A nanobody against a 2-iminobutanoate/2-iminopropanoate deaminase

The surface covered by this nanobody lay mainly along one helix of the target, a 2-iminobutanoate/2-iminopropanoate deaminase from Atribacterota. It continued over the turn following that helix and reached nearby loops and a strand. Charged side chains were interspersed with small residues that left the backbone accessible.

Target sequence: MDSIQVVVAGPKNVPYSGALYAGDFIYVSGQVPLDESKQVVGEDIETQTTFVLEKIETLLAKAGANLNHIVKTTVFLTDMKNFSKMNEAYGKKFKDIYPCRSCIEVGQLPAPVLIEIEAIAYFPKK

Starting nanobody sequence: QVQLVESGGGLVQAGGSLRLSCAASGSISDVTFMGWYRQAPGKQRELVAAIFKSGSIYYADSVKGRFTLSRDNAKNTVYLQMNSLKPEDTAVYYCNVQTDDSYWGQGTQVTVSS

The predicted pose of the binder on its target:
């Protein structure tokens, strides 16, 4: 059995990893549209969606993977009225095969943001 | 098919500068990601800097403030300006360009002597 490998550590003093590699899969913790200074990037759902997916892309790139390796996402919205505009921005990031997806409306996210996305990628070691 | 040509590597003393370039040619469609990775002997390849389609740029913590990534879209070329080089920056630097597929250069050696 292959060991679990930390691809990206979590923030200091919090009980989660940024990304883990286990078996053939990379597990990416939920990303929110905050920059390194904890400021919200973008006021609309399109900008926030794009930024979140680029954060996920960065974490995957550290393991040598990319967005096309994603097989599952979970999308958390604070307002389901944003679903159509979220879909438009989200869809531009994938091409041949879209990930499996759940999309749900939540009461609150851990920051004043419109969206959070977590992902699982399939990336067998060569 | 896309081909990548990296250039600009070489030997430099600590504190010096180098500028890497990566020119993409061939059947280029929509470029979604351009980035630089590096691999030192016996180490895993690590992401150094990348520019996304949106224009957002990522830098690894080990290079922030010293390296600057820029892009010339007319030439499909990405540049990595490396300043204040340290011996630990010694590695083979690889360009990665993504469209529908992911393309890698053959690598360019950067050696920083103390």

All structures and outcomes here came from computational prediction, and none was measured in an assay. Residues are numbered sequentially along each chain, without an antibody numbering scheme. Each mutant was compared with the baseline, the best design up to that point. The first baseline was the starting nanobody, which could not be placed reliably on the target.

The mutation S54→E, in the nanobody's CDR2, ranked worse. It replaced a small hydroxyl with a longer, negatively charged side chain. Neither version had a dependable binding position, so no contact could explain the difference, and S54 stayed.

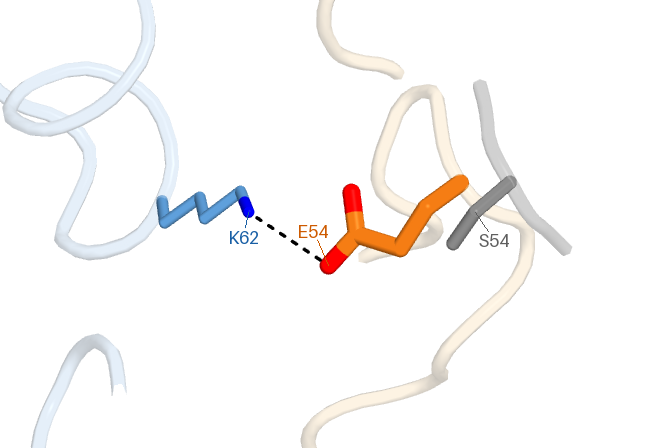
S54→E near target K62, with the old binder laid onto the new pose, the old side chain gray, the new one orange and target residues blue. Dashes in these pictures mark polar contacts in a single prediction; the text counts only contacts that most of the models share.

Y58→F, also in CDR2, was predicted to diminish binding. The mutation kept the aromatic ring and removed its hydroxyl. The placement remained uncertain, leaving the role of that hydroxyl unclear, and the tyrosine was retained.

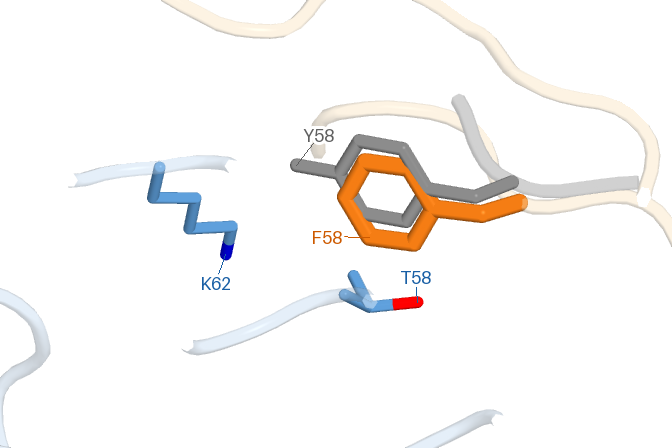
Y58→F with target T58 and K62.

With F33→Y in CDR1, the mutant ranked far better. The nanobody now took up a well-defined position, in which Y33 lay against target A61 and N66 and formed a hydrogen bond to the backbone of target A65. Tyrosine differs from phenylalanine only by a hydroxyl, so this group probably anchored the ring to the turn after the helix. The mutant became the baseline.

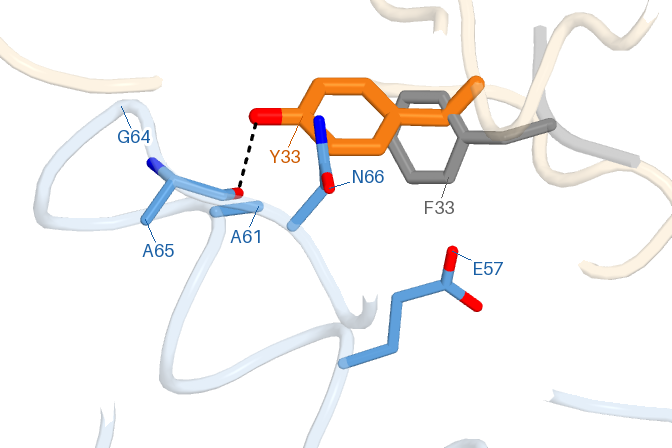
F33→Y with target E57, A61, G64, A65 and N66.

The CDR3 mutation S102→I ranked far worse than this new baseline. S102 had made no consistent contact with the target, yet with a branched, hydrophobic isoleucine there the binding position became uncertain again. The contacts offered no explanation, and the mutation was dropped.

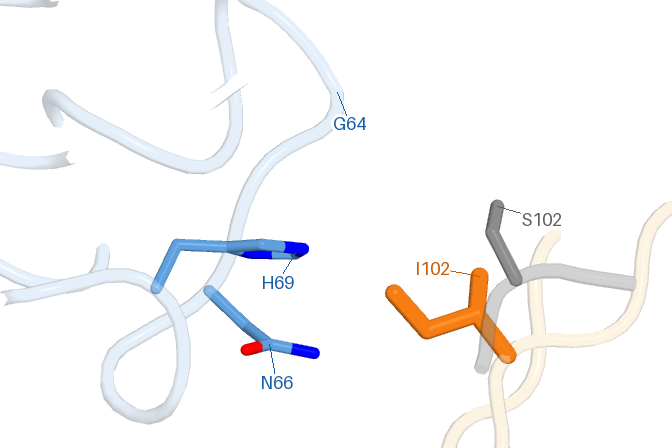
S102→I with target G64, N66 and H69.

Q98→N, in CDR3, was predicted to boost binding. Both glutamine and asparagine formed hydrogen bonds to target N66 and to the backbone of target G64. The shorter side chain may have held its amide in place with less flexibility, although the contacts showed no obvious gain. Indeed, the nanobody lost the contact of Y33 with target N66, a hydrogen bond from S54 to target E54, and another from the T99 backbone to target N68. Its D61 also came near the like-charged target E36. N98 was carried forward alongside Y33.

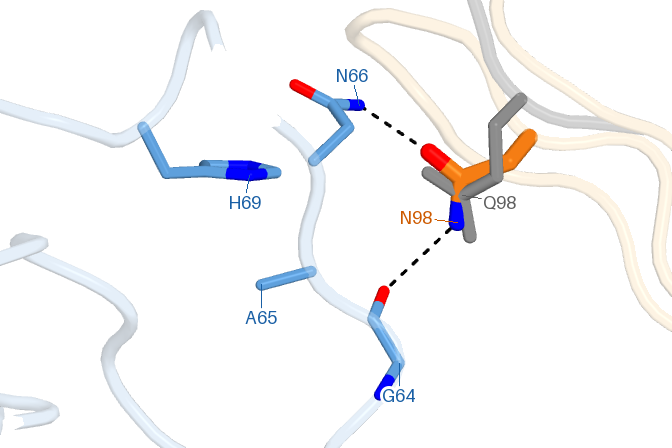
Q98→N with target G64, A65, N66 and H69.

Reversing a CDR3 charge with D100→K gave a mutant that ranked far worse. D100 had been close to the negative target D96, and lysine turned that pairing into a salt bridge. Elsewhere, Y33 regained target N66, Y37 met target A61, and S54 recovered its bond to target E54. However, T32 no longer rested on target N66, F52 left target A61, and N98 lost its hydrogen bond to the target G64 backbone. These losses apparently outweighed the gains, showing how a sensible local charge pair can unsettle the rest of an interface. D100 was kept.

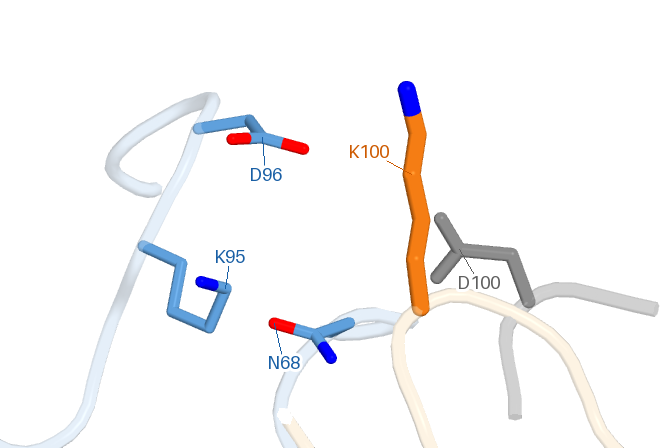
D100→K with target N68, K95 and D96.

T99→S, in CDR3, was predicted to diminish binding greatly. T99 had only grazed target N66, but removing its methyl group left the nanobody without a reliable placement. Threonine's branched side chain may have helped shape the loop beside N98. The baseline was unchanged.

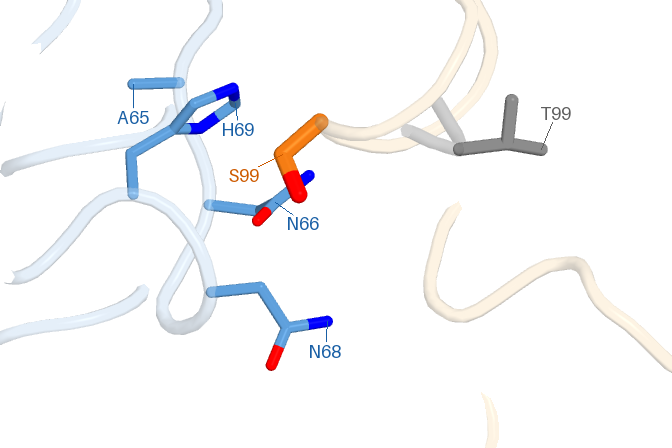
T99→S, with the mutant laid onto the earlier design's pose, beside target A65, N66, N68 and H69.

S102→I was then tried on the baseline containing N98, and it ranked about the same. Where serine had no lasting partner, isoleucine reached the hydrophobic ring of target F123. N98 also settled against target N66, and the nanobody's D61 moved away from target E36. These changes brought no net advantage, so S102 stayed. The contrast with the earlier S102→I mutant showed that a predicted effect can depend on the surrounding sequence.

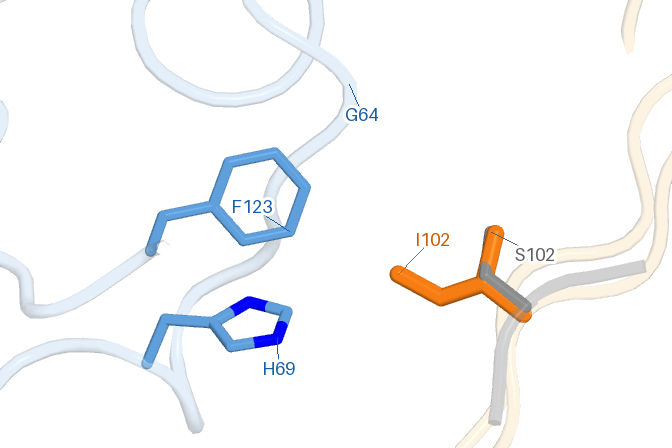
S102→I with target G64, H69 and F123.

In CDR1, T32→A ranked far worse. Threonine had both rested against target N66 and hydrogen-bonded to it, whereas alanine merely brushed target E57. New hydrogen bonds from S54 to target E54 and from D100 to target N68 did not compensate. Alanine was probably too small to cover N66, and it was rejected.

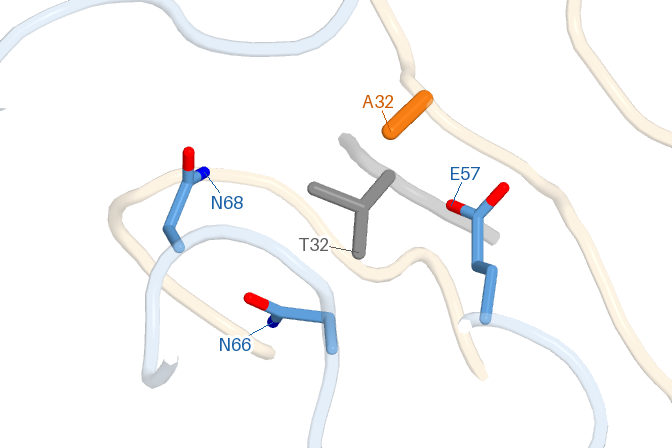
T32→A with target E57, N66 and N68.

A large drop in predicted binding followed Y58→D in CDR2. The tyrosine had lain across T58 and K62 on the target helix, and with aspartate the nanobody could no longer be positioned with confidence. A negative charge might seem a good partner for K62, but lysine also has a long hydrocarbon stem on which a ring can rest. Losing that broad contact was the likely cost, and Y58 remained.

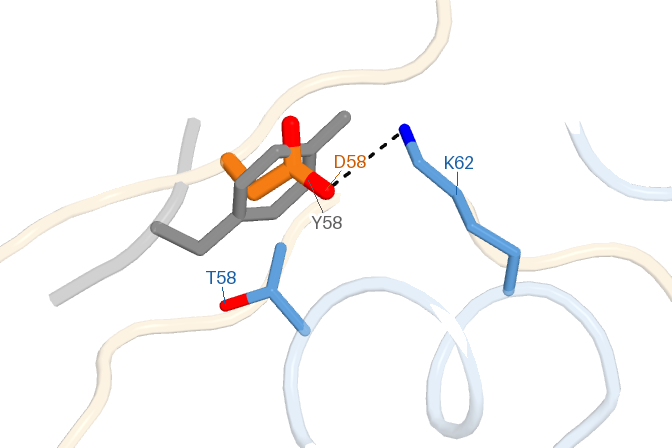
Y58→D with target T58 and K62.

The reversion Y33→F ranked far worse. Phenylalanine still touched target A61, and now E57 too, but the hydrogen bond to the target A65 backbone was gone and the nanobody shifted. F52 moved from target A61 to E54, while S54 and Y58 formed hydrogen bonds to target E54 and K62, respectively. T32 lost its packing against target N66, as did Y37 against target G64. This supported the idea that the Y33 hydroxyl fixed the nanobody's alignment on the helix, and tyrosine was kept.

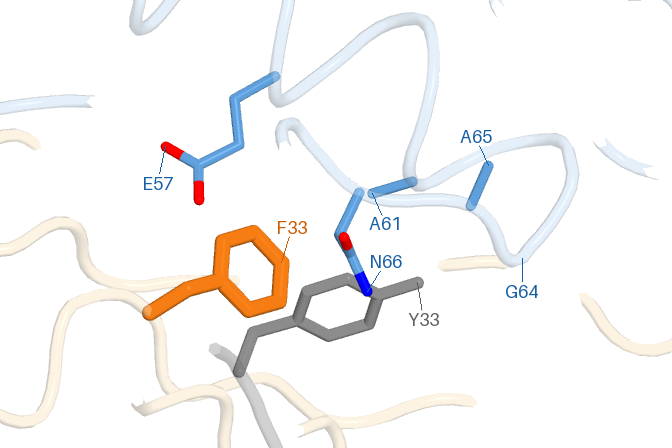
Y33→F with target E57, A61, G64, A65 and N66.

D101→Q, in CDR3, was predicted to diminish binding sharply. Neither side chain made persistent contact with the target, and the only change seen elsewhere was that Y33 gained contact with target N66. The interface therefore did not explain the result, though an effect on loop shape or overall charge was possible. D101 was retained.

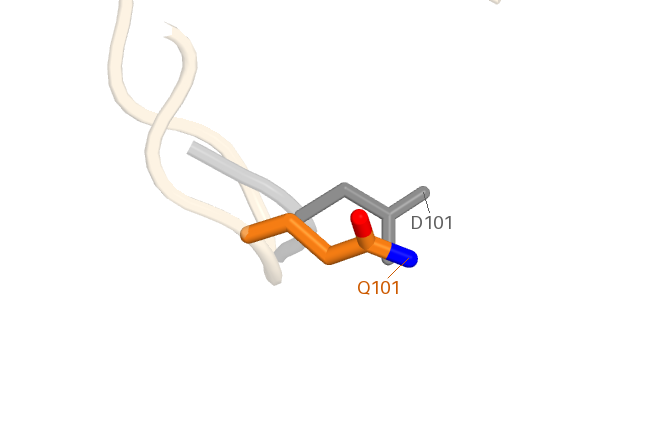
D101→Q, with no target residue close enough to be drawn.

The mutant carrying Y33→V ranked far below the baseline. Valine is hydrophobic but short, with neither a ring to cover target A61 nor a hydroxyl to bond with the A65 backbone. No dependable placement was found, and the mutation was discarded.

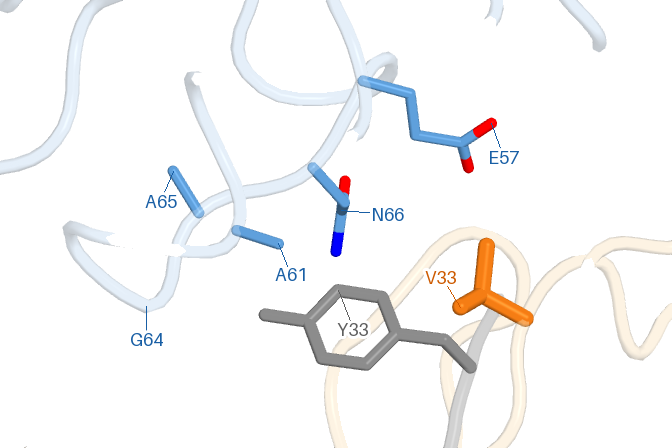
Y33→V with target E57, A61, G64, A65 and N66.

T32→I left predicted binding essentially unchanged. Isoleucine gave up threonine's hydrogen bond to target N66 but still lay against that residue. Set beside the alanine mutant, this suggested that covering N66 mattered more than bonding to it. With nothing gained, the baseline stayed as it was.

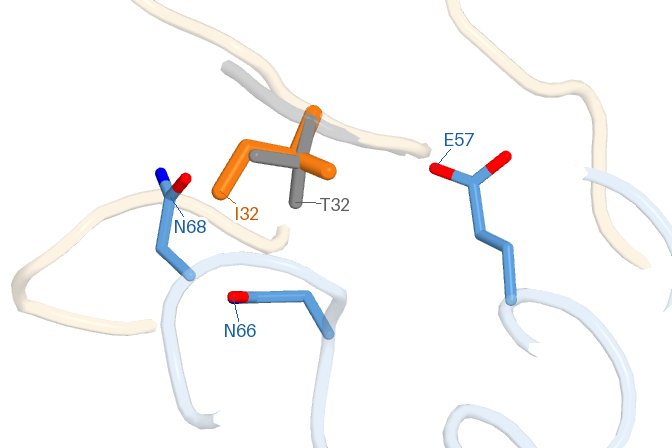
T32→I with target E57, N66 and N68.

T32→Y ranked better. Tyrosine also lacked the hydrogen bond to target N66, but it extended across both N66 and N68, where a flat ring was well suited to lie against the amide side chains. In addition, D100 gained a salt bridge with target K95, and the nanobody's D61 drew away from target E36. Wider coverage and better charge pairing may both have contributed. Y32 joined Y33 and N98 in the baseline.

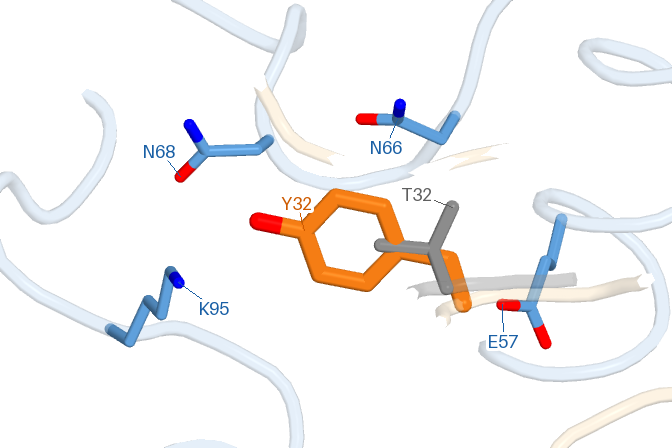
T32→Y with target E57, N66, N68 and K95.

Against this baseline, Y33→T was predicted to diminish binding greatly. The defined position, with Y33 on target A61 and bonded to the A65 backbone, gave way to an uncertain one. Threonine offered a hydroxyl, but presumably too near its own backbone to reach the same partner. Together with the phenylalanine and valine mutants, it implied that this site needed both ring and hydroxyl. Y33 stayed.

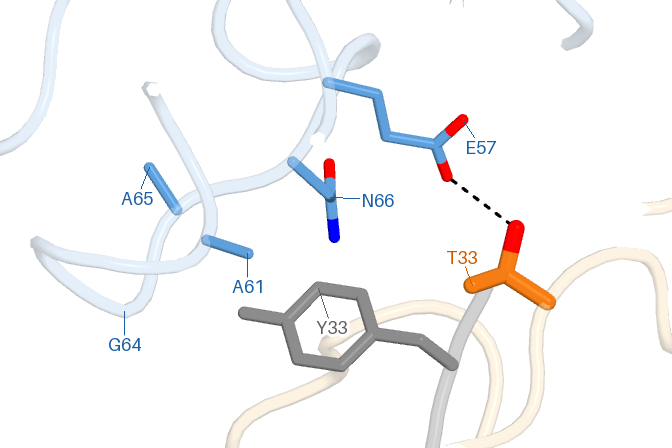
Y33→T with target E57, A61, G64, A65 and N66.

T99→Y, in CDR3, ranked far worse. Replacing the threonine, which had only a glancing contact with target N66, by a large ring left the nanobody with no reliable position. Since smaller serine had also fared badly, the loop may have depended on threonine's particular size and branching, though the contacts could not establish this. The mutation was not kept.

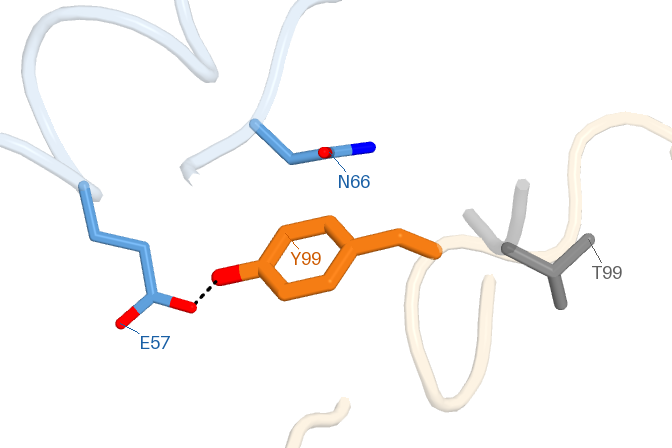
T99→Y with target E57 and N66.

The best design overall carried T32→Y, F33→Y and Q98→N. It ranked far better than the starting nanobody and had a confidently predicted interface.

Final nanobody sequence: QVQLVESGGGLVQAGGSLRLSCAASGSISDVYYMGWYRQAPGKQRELVAAIFKSGSIYYADSVKGRFTLSRDNAKNTVYLQMNSLKPEDTAVYYCNVNTDDSYWGQGTQVTVSS

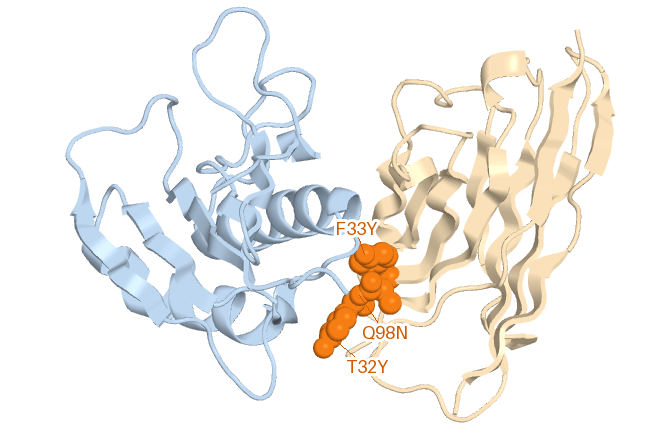
The whole final complex, with the target pale blue, the binder pale orange and the side chains that differ from the start as orange spheres.

The predictions favored a binder that covered the target helix with aromatic rings and formed hydrogen bonds to the exposed backbone at its end. Tyrosine at nanobody position 33 did both, at target A61 and A65. Position 32 favored enough bulk to cover target N66, with tyrosine also reaching N68, and position 98 favored a short amide bonding to target G64 and N66. The nanobody's F52 and Y58 covered the helix from target E57 to K62, supported by framework residues Y37 and L47. Around this core, nanobody D30 and D100 formed salt bridges with target K95, nanobody K64 paired with target E36, and nanobody Q44 hydrogen-bonded to target Q5, although these contacts were not tested in isolation.

The predictions disfavored removing the ring or hydroxyl at nanobody position 33, shrinking position 32, and trading Y58 for an acid. They also argued against making D100 positive to match target D96, and for leaving T99 and D101 alone, however little those residues touched the target.